# Side-chain replacements in a nanobody against an NlpC/P60 protein

The target was an NlpC/P60 domain-containing protein, of which the sequence here may represent a single domain. The binder was a nanobody of 120 residues. All structures and binding effects described here were predicted by computation, and none was measured in a laboratory.

Target sequence: MPWTDDYIGLPFLADGRSRAGLDCWGLVRLVYFDRLGIDLPSKAGIYRDGSRDTLREIAAAMEAEAAKWRQVDDPRDCDVILMRSGPLHCHVGLWVGRNAMLHIMAGIDSTVEPIASLRRRNTVVGYFRHD

Starting nanobody: QVQLQESGGGLVQPGGSLRLSCAASGLSISTRAISWYRQAPGKERELVATTAADGYRKQYADSVKGRFTISRDNAKNTVSLQMNSLKPEDTAVYYCNLRASLDDGRKDYWGQGTQVTVSS

This is the structural model for those sequences.
């Protein structure tokens, strides 16, 4: 049933951009390429700059195509969720129905989690749709 | 082994219609974006239309909007391109394209193409 089954259990790799290893932006790019036919910019170094610059790097990738991204209040499948854990760490994933997020981070294989569970340790910065 | 097979091309007069079909094997299209591209002699291959797997998005080149319609049949693993009000500038080889992420990178799969000729 859910398309997310093809994307659960993928291994984490800093700067990873393939099914053999992904970071958080890498997972977004992988799904967008497969499902939407959209080739999102590769942001090499999202993890290389350390956590304190990650939000700026992700924002820069989205600003590079600013005309194609818009913030939304009611997310749909494959909308990007941007989260922050304190001032130094940022994280992205994909909204996947039932108010859940497909994501990956260091120490975990890709998985779907309820956003409510993630909000206990994270702040949602916004939901963003690519056109 | 992923394979794409286009069909439905031919010779048609201006104002006429054709329906192209792309049959995929080796991968389900239900989870994938599928596109049609075309290439006229001496020109670069250009995107014509895309149908996304999310069930919502279809995109068209400006030159074909309102005249061409992309559709998919996931049960038959096929994508179609209905081409109406054809013009001589639509003359090209039309290619079906499927994208897949693999363990070692990305892959675009292409069919062999089908010729569309619009001429009086």
């Amino acid at each position: 049933m859910p398309w997310t089954d093809d994307y659960i259990g993928l291994p984490f790799l800093a700067d990873g951009r393939s099914r053999a290893g992904l970071d958080c932006w890498g997972l977004v790019r992988l799904v967008y390429f497969d499902r939407l036919g959209i080739d999102l910019p590769s942001k090499a170094g999202i993890y290389r700059d350390g956590s304190r610059d990650t939000l700026r790097e992700i924002a820069a990738a989205m600003e590079a195509e600013a005309a194609k991204w818009r913030q939304v209040d009611d997310p749909r499948d494959c909308d990007v969720i941007l989260m922050r854990s304190g001032p130094l760490h940022c994280h992205v994933g994909l909204w996947v129905g039932r108010n859940a997020m497909l994501h990956i981070m260091a120490g975990i294989d890709s998985t779907v989690e309820p956003i409510a569970s993630l909000r206990r340790r994270n702040t949602v910065v916004g939901y963003f749709r690519h056109d | 082994q992923v394979q794409l097979q286009e069909s439905g091309g031919g010779l048609v007069q201006p104002g006429g219609s054709l329906r192209l079909s792309c049959a995929a094997s080796g991968l389900s299209i239900s989870t994938r974006a599928i596109s049609w591209y075309r290439q006229a002699p001496g020109k670069e291959r250009e995107l014509v239309a895309t149908t996304a797997a999310d069930g919502y998005r279809k995109q068209y080149a400006d030159s074909v909007k309102g005249r061409f319609t992309i559709s998919r049949d996931n049960a038959k693993n096929t994508v179609s391109l209905q081409m109406n009000s054809l013009k001589p500038e639509d003359t090209a080889v039309y290619y079906c394209n499927l994208r897949a992420s693999l363990d070692d990178g990305r892959k675009d799969y292409w069919g062999q193409g089908t010729q569309v000729t619009v001429s009086s």

Numbering runs sequentially along each chain, without an antibody scheme. The site centred on a target helix carrying Arg29, Leu30, Phe33, Asp34, Arg35 and Leu36, flanked by loops containing Ser18 to Ala20 and Gly37 to Asp39. The nanobody met it with all three binding loops, CDR1, CDR2 and CDR3.

Each variant was made from the best design so far, called the template, and compared with it. Replacements always refer to the nanobody.

## Tyrosine in place of Ala52

With tyrosine in place of Ala52 in CDR2, predicted affinity fell. The alanine had rested against target Leu36. Tyrosine reached Gly37 as well, but the nanobody shifted. Its Ser30 and Thr31 found new contacts, while its Arg32 lost a salt bridge to target Asp34, its Ala33 left target Leu36, and its Arg99 lost a hydrogen bond to the target Gly37 backbone. The ring probably needed more room than the original pose allowed.

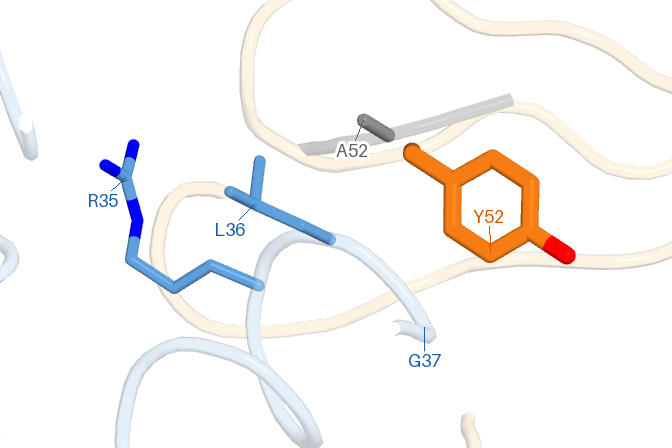
Tyrosine (orange) in place of Ala52 (gray), with target Arg35, Leu36 and Gly37 (blue). Throughout, dashed lines are the polar contacts of just the one model drawn; the text counts only contacts that most of the models share.

## Tyrosine in place of Arg99, glycines in place of Ser101 and Leu102

This CDR3 variant, with tyrosine in place of Arg99 and glycines in place of Ser101 and Leu102, was predicted to bind far more weakly. No reliable pose emerged. Arg99 had lain against target Phe33 and hydrogen-bonded to the Gly37 backbone, while Ser101 had bonded to target Asp34 through both backbone and side chain. Leu102 had only grazed the target. Lost hydrogen bonds and a floppier loop could both have contributed.

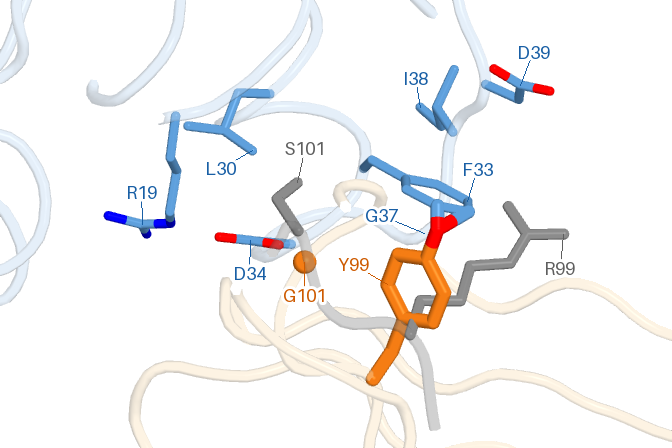
Tyrosine in place of Arg99 and glycine in place of Ser101, with target Phe33, Asp34 and Gly37.

## Valine in place of Asp54

Valine in place of Asp54 in CDR2 made predicted affinity fall sharply, leaving the complex without a dependable model. The aspartate had only brushed target Arg35, so direct contacts did not explain the size of the loss. Its negative charge, or its influence on the CDR2 turn, may have mattered.

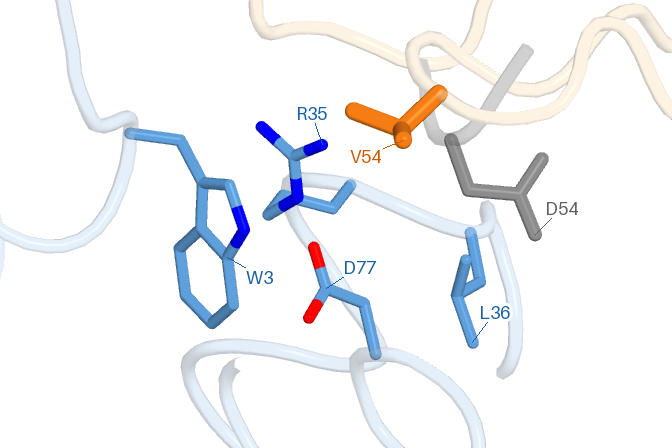
Valine in place of Asp54, overlaid on the template's pose, near target Arg35 and Leu36.

## Tyrosine in place of Ala52, tryptophan in place of Arg57

Combining tyrosine in place of Ala52 with tryptophan in place of Arg57 brought a large fall in predicted affinity, and the nanobody could not be placed with confidence. Arg57 had lightly touched target Leu36, Arg129 and His130. The tyrosine had already been unfavorable alone, and a second large ring may have crowded CDR2 further.

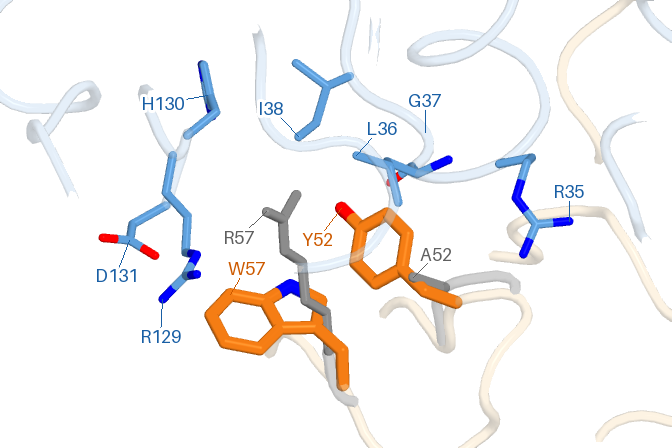
Tyrosine in place of Ala52 and tryptophan in place of Arg57, overlaid on the template's pose, with target Leu36, Arg129 and His130.

## Tryptophan in place of Ala33, isoleucine in place of Arg99, asparagine in place of Lys107

The variant carrying tryptophan in place of Ala33, isoleucine in place of Arg99 and asparagine in place of Lys107 was predicted to bind much more weakly, with no trustworthy pose. Ala33 in CDR1 had sat against target Leu36, close enough for a backbone-to-backbone hydrogen bond with Asp34, and tryptophan may not have fitted there. Isoleucine also lacked the group with which Arg99 bonded to target Gly37. Lys107 had been peripheral, although these effects could not be separated.

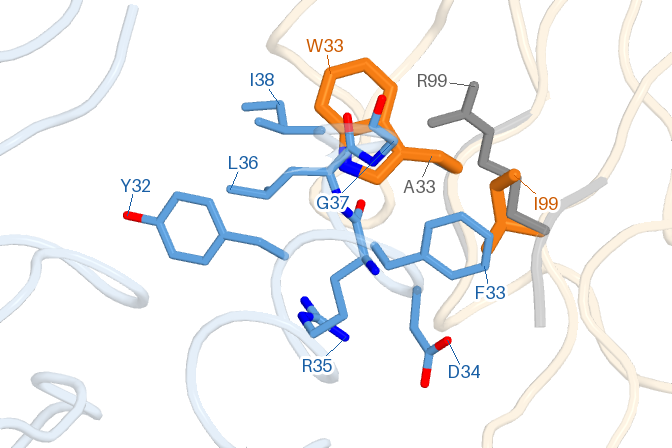
Tryptophan in place of Ala33 and isoleucine in place of Arg99, overlaid on the template's pose, with target Phe33, Asp34, Leu36 and Gly37.

## Leucine in place of Ala52, methionine in place of Ser101, glutamate in place of Asp108

Predicted affinity fell steeply with leucine in place of Ala52, methionine in place of Ser101 and glutamate in place of Asp108. The binding geometry became uncertain. Leucine added bulk beside target Leu36, and methionine removed the hydroxyl that had bonded to target Asp34; either was a plausible cause. Asp108 in CDR3 had only skimmed target Phe33.

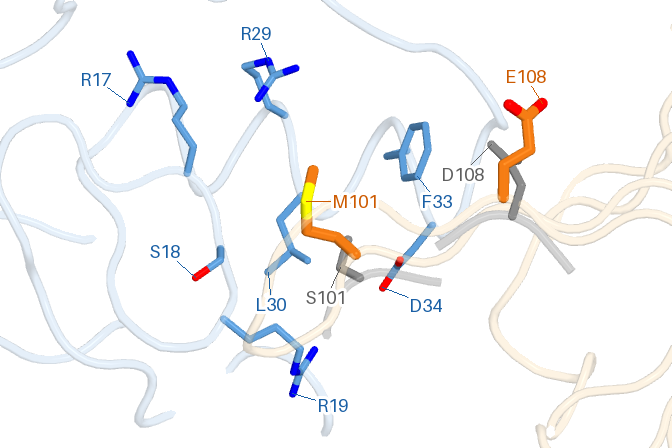
Methionine in place of Ser101 and glutamate in place of Asp108, with target Leu30, Phe33 and Asp34.

## Threonine in place of Asp54

With threonine in place of Asp54, the nanobody was predicted to bind far more weakly and had no credible pose. Again, the faint contact with target Arg35 explained little. Threonine is polar, but like valine it is uncharged and branches next to the backbone, so charge and loop shape both remained possible reasons.

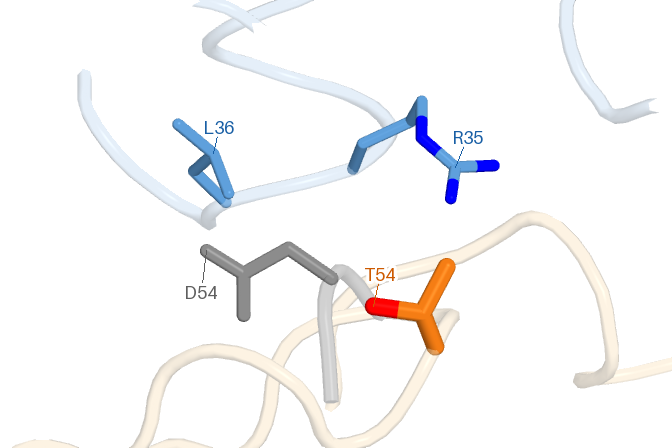
Threonine in place of Asp54, beside target Arg35 and Leu36.

## Valine in place of Ala100, methionine in place of Ser101

Valine in place of Ala100, together with methionine in place of Ser101, lowered predicted affinity. Position 100 stayed at the fringe of target Phe33 and Asp34. Methionine kept the backbone bond to Asp34 and the contact with Leu30, and it reached Phe33, but the serine's side-chain bond to Asp34 and its contact with Arg19 were gone. Nanobody Arg99 also lost its bond to target Gly37. The added nonpolar contact apparently did not repay these losses.

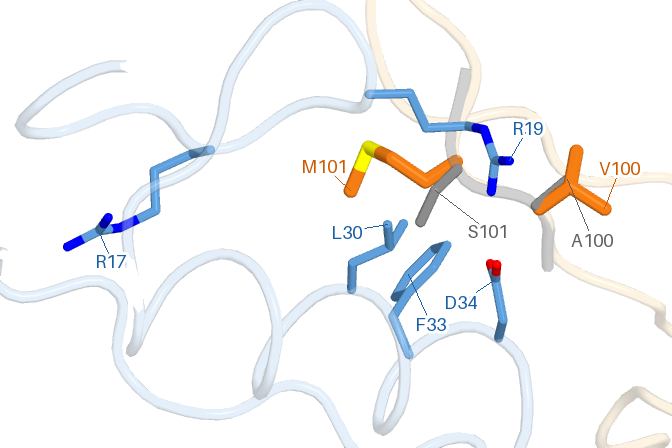
Valine in place of Ala100 and methionine in place of Ser101, with target Arg19, Leu30, Phe33 and Asp34.

## Phenylalanine in place of Arg99, serine in place of Asp103, tyrosine in place of Arg106

A large fall in predicted affinity followed from phenylalanine in place of Arg99, serine in place of Asp103 and tyrosine in place of Arg106, all in CDR3. No pose was convincing. Neither ring could reproduce the arginines' polar contacts, the bond from Arg99 to target Gly37 and the salt bridge from Arg106 to target Asp39. Asp103 had bonded to target Ser18 through its backbone, which serine could in principle also do.

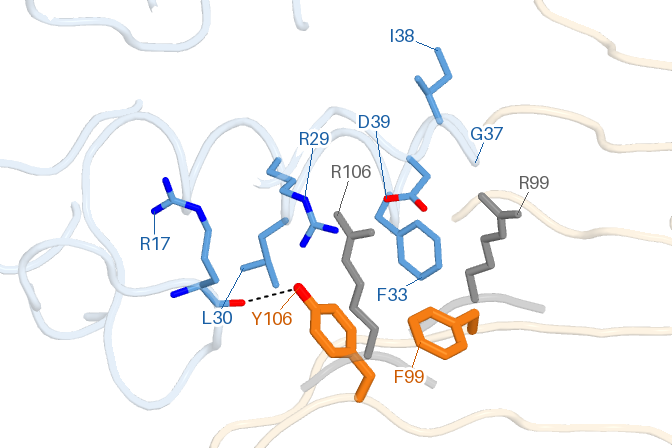
Phenylalanine in place of Arg99 and tyrosine in place of Arg106, with target Arg29, Phe33, Gly37 and Asp39.

## Lysine in place of Tyr56, lysine in place of Arg106

Lysines in place of both Tyr56 and Arg106 gave a nanobody predicted to bind much more weakly, without a well-defined pose. Tyr56 in CDR2 had made no lasting target contact. Arg106 had lain on target Phe33, between the opposite charge of Asp39 and the like charge of Arg29. Since lysine keeps that positive charge, the contacts offered no clear explanation.

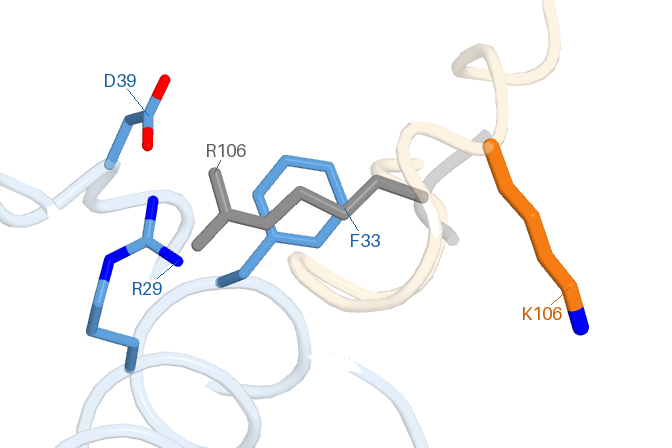
Lysine in place of Arg106, overlaid on the template's pose, with target Arg29, Phe33 and Asp39.

## Asparagine in place of Arg32

Predicted affinity rose with asparagine in place of Arg32 in CDR1, and this variant became the template. The arginine had formed a salt bridge with target Asp34, whereas asparagine hardly touched it, so the direct contacts did not account for the gain. Exposed salt bridges often contribute little, and a short neutral side chain may have suited this arginine-rich site better.

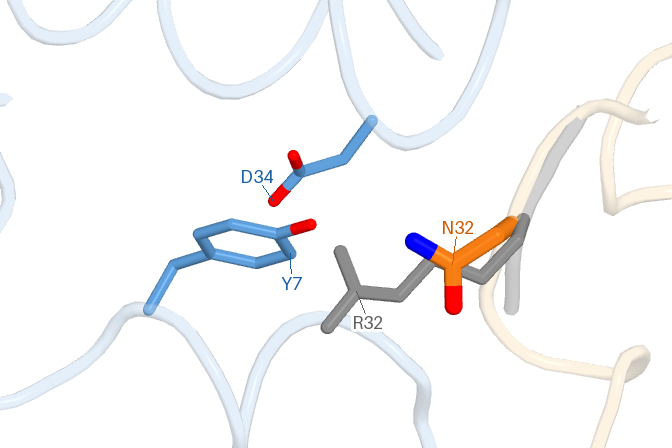
Asparagine in place of Arg32, with target Tyr7 and Asp34.

## Glycine in place of Arg99

Glycine in place of Arg99 sent predicted affinity sharply down, and no reliable pose remained. Here the position was changed alone. Arginine had lain along target Phe33 and Gly37 while donating a hydrogen bond to the Gly37 backbone. Glycine could supply neither the packing nor the bond, which suggested that this side chain was an anchor.

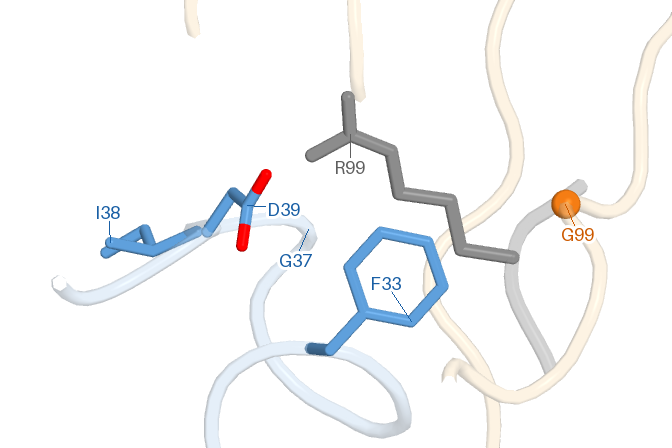
Glycine in place of Arg99, with target Phe33 and Gly37.

## Tyrosines in place of Ala100 and Leu102

With tyrosines in place of Ala100 and Leu102, the nanobody was predicted to bind more tightly, and both were carried forward. Neither ring made much contact: Tyr100 grazed target Phe33 and Asp34, and Tyr102 grazed Arg19. Elsewhere, nanobody Asp103 gained a backbone-to-backbone bond with target Ala20. Nanobody Arg57, which in this template had lain by target Asp77, Asp79 and Arg129, traded those contacts for a bond to the His130 backbone. The benefit may have been indirect, through loop shape.

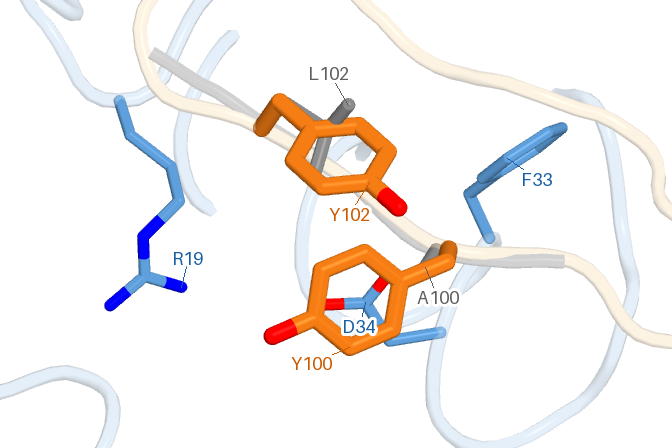
Tyrosines in place of Ala100 and Leu102, with target Arg19, Phe33 and Asp34.

## Isoleucine in place of Tyr56, glutamate in place of Arg57, leucine in place of Arg106

Isoleucine in place of Tyr56, glutamate in place of Arg57 and leucine in place of Arg106 together raised predicted affinity, giving a new template. Position 56 still made no steady contact. Glu57 exchanged the arginine's contacts with target Leu36 and His130 for a salt bridge with Arg76. Leu106 gave up the salt bridge to target Asp39, but escaped the like charge of Arg29 and nestled against Arg29, Leu30 and Phe33.

Nanobody Asn32 gained a hydrogen bond to target Asp34, and nanobody Ser101 and Tyr102 gained bonds to target Arg19, although Asp103 lost its bond to target Ala20. Better charge matching and nonpolar packing were plausible reasons, but no single replacement could be credited.

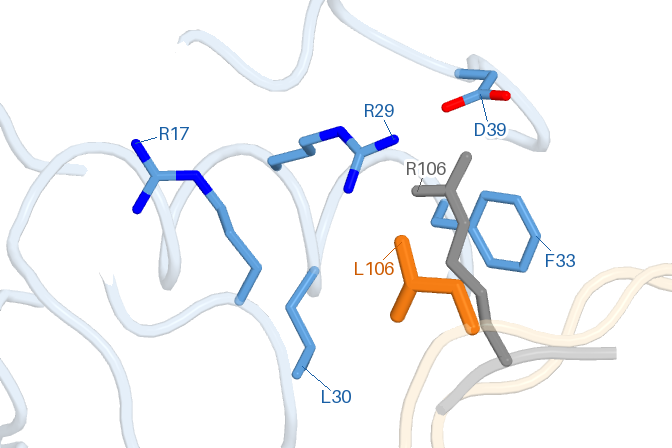
Leucine in place of Arg106, with target Arg29, Leu30, Phe33 and Asp39.

## Arginine in place of Asn32, leucine in place of Tyr102

Restoring arginine in place of Asn32 and leucine in place of Tyr102 made predicted affinity fall. Arg32 regained its salt bridge with target Asp34, but displaced the asparagine's hydrogen bonds and brought positive charge close to target Arg19. Leu102 kept the backbone bond to Arg19, while nanobody Asp108 lost contact with target Phe33. The result agreed with the earlier preference for asparagine, though the leucine may have contributed.

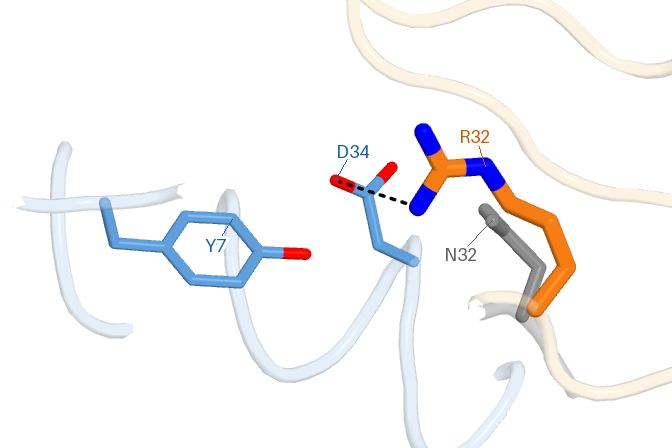
Arginine in place of Asn32, with target Tyr7 and Asp34.

## Asparagine in place of Ala53, isoleucine in place of Ser101, glycine in place of Asp103

The variant with asparagine in place of Ala53, isoleucine in place of Ser101 and glycine in place of Asp103 was predicted to bind far more weakly, and its pose was unresolved. Ala53 in CDR2 had fitted against target Arg35, bonding backbone to backbone. Ser101 had linked target Arg19 and Asp34 with hydrogen bonds that an isoleucine side chain cannot make. Asp103 had touched target Ala20 and bonded to Ser18, and glycine may have loosened that stretch.

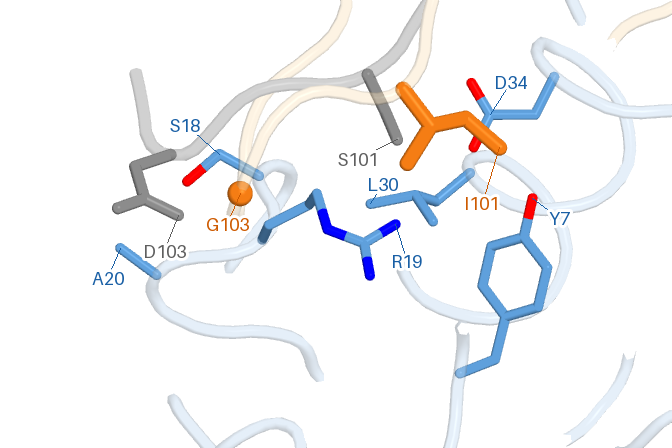
Isoleucine in place of Ser101 and glycine in place of Asp103, overlaid on the template's pose, with target Ser18, Arg19, Ala20 and Asp34.

## Glutamine in place of Tyr100, arginine in place of Leu106

Predicted affinity fell with glutamine in place of Tyr100 and arginine in place of Leu106. Glutamine was as peripheral as tyrosine had been. Arginine recovered the salt bridge to target Asp39, but lost the leucine's packing with Arg29 and Leu30 and again faced Arg29's positive charge. Nanobody Asn32 lost a bond and packing with target Asp34, and Ser101 lost its bond to target Arg19. This fitted a preference for leucine at 106, without isolating it.

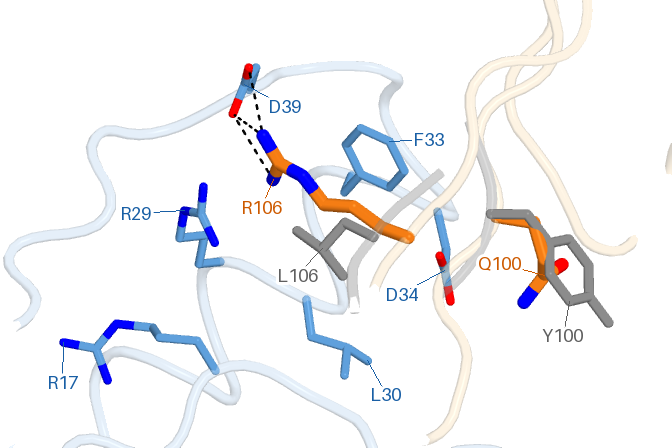
Glutamine in place of Tyr100 and arginine in place of Leu106, with target Arg29, Leu30, Phe33 and Asp39.

## The best design and what the target wants

The best design carried Asn32, Ile56, Glu57, Tyr100, Tyr102 and Leu106. It was predicted to bind far more tightly than the starting nanobody, with a confidently modelled interface.

Final nanobody: QVQLQESGGGLVQPGGSLRLSCAASGLSISTNAISWYRQAPGKERELVATTAADGIEKQYADSVKGRFTISRDNAKNTVSLQMNSLKPEDTAVYYCNLRYSYDDGLKDYWGQGTQVTVSS

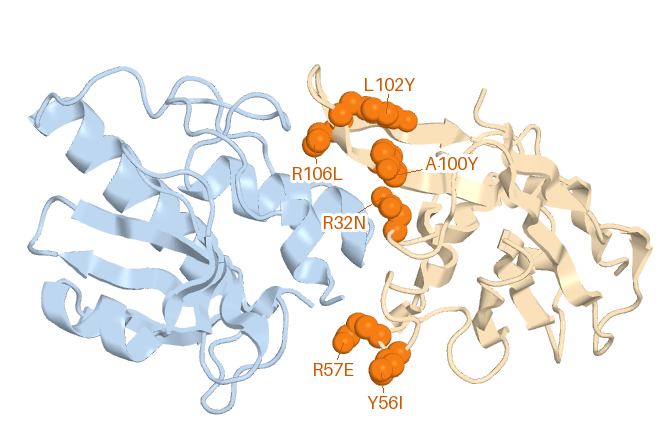
The final complex, with the target pale blue, the nanobody pale orange and the side chains that differ from the start as orange spheres.

The predictions favored a binder that surrounded target Asp34 with hydrogen bonds, from asparagine at 32, the backbone of Ala33 and a small polar serine at 101, which also reached target Arg19. They favored arginine at 99, lying on target Phe33 and bonding to the Gly37 backbone. In CDR2 they favored small residues at 52 and probably 53, beside target Leu36 and Arg35, and aspartate at 54 despite its scant contact.

With support only from combined replacements, they also favored leucine at 106 against target Arg29, Leu30 and Phe33, glutamate at 57 opposite target Arg76, and tyrosines at 100 and 102, with the backbone of 102 and 103 bonded to the target's Ser18 and Arg19.

The predictions argued against bulk where the backbones met, nonpolar side chains at 101, branched neutral ones at 54 and any of the replacements tried at 99. They also argued against positive charge close to target Arg19 or Arg29, even when it brought a salt bridge.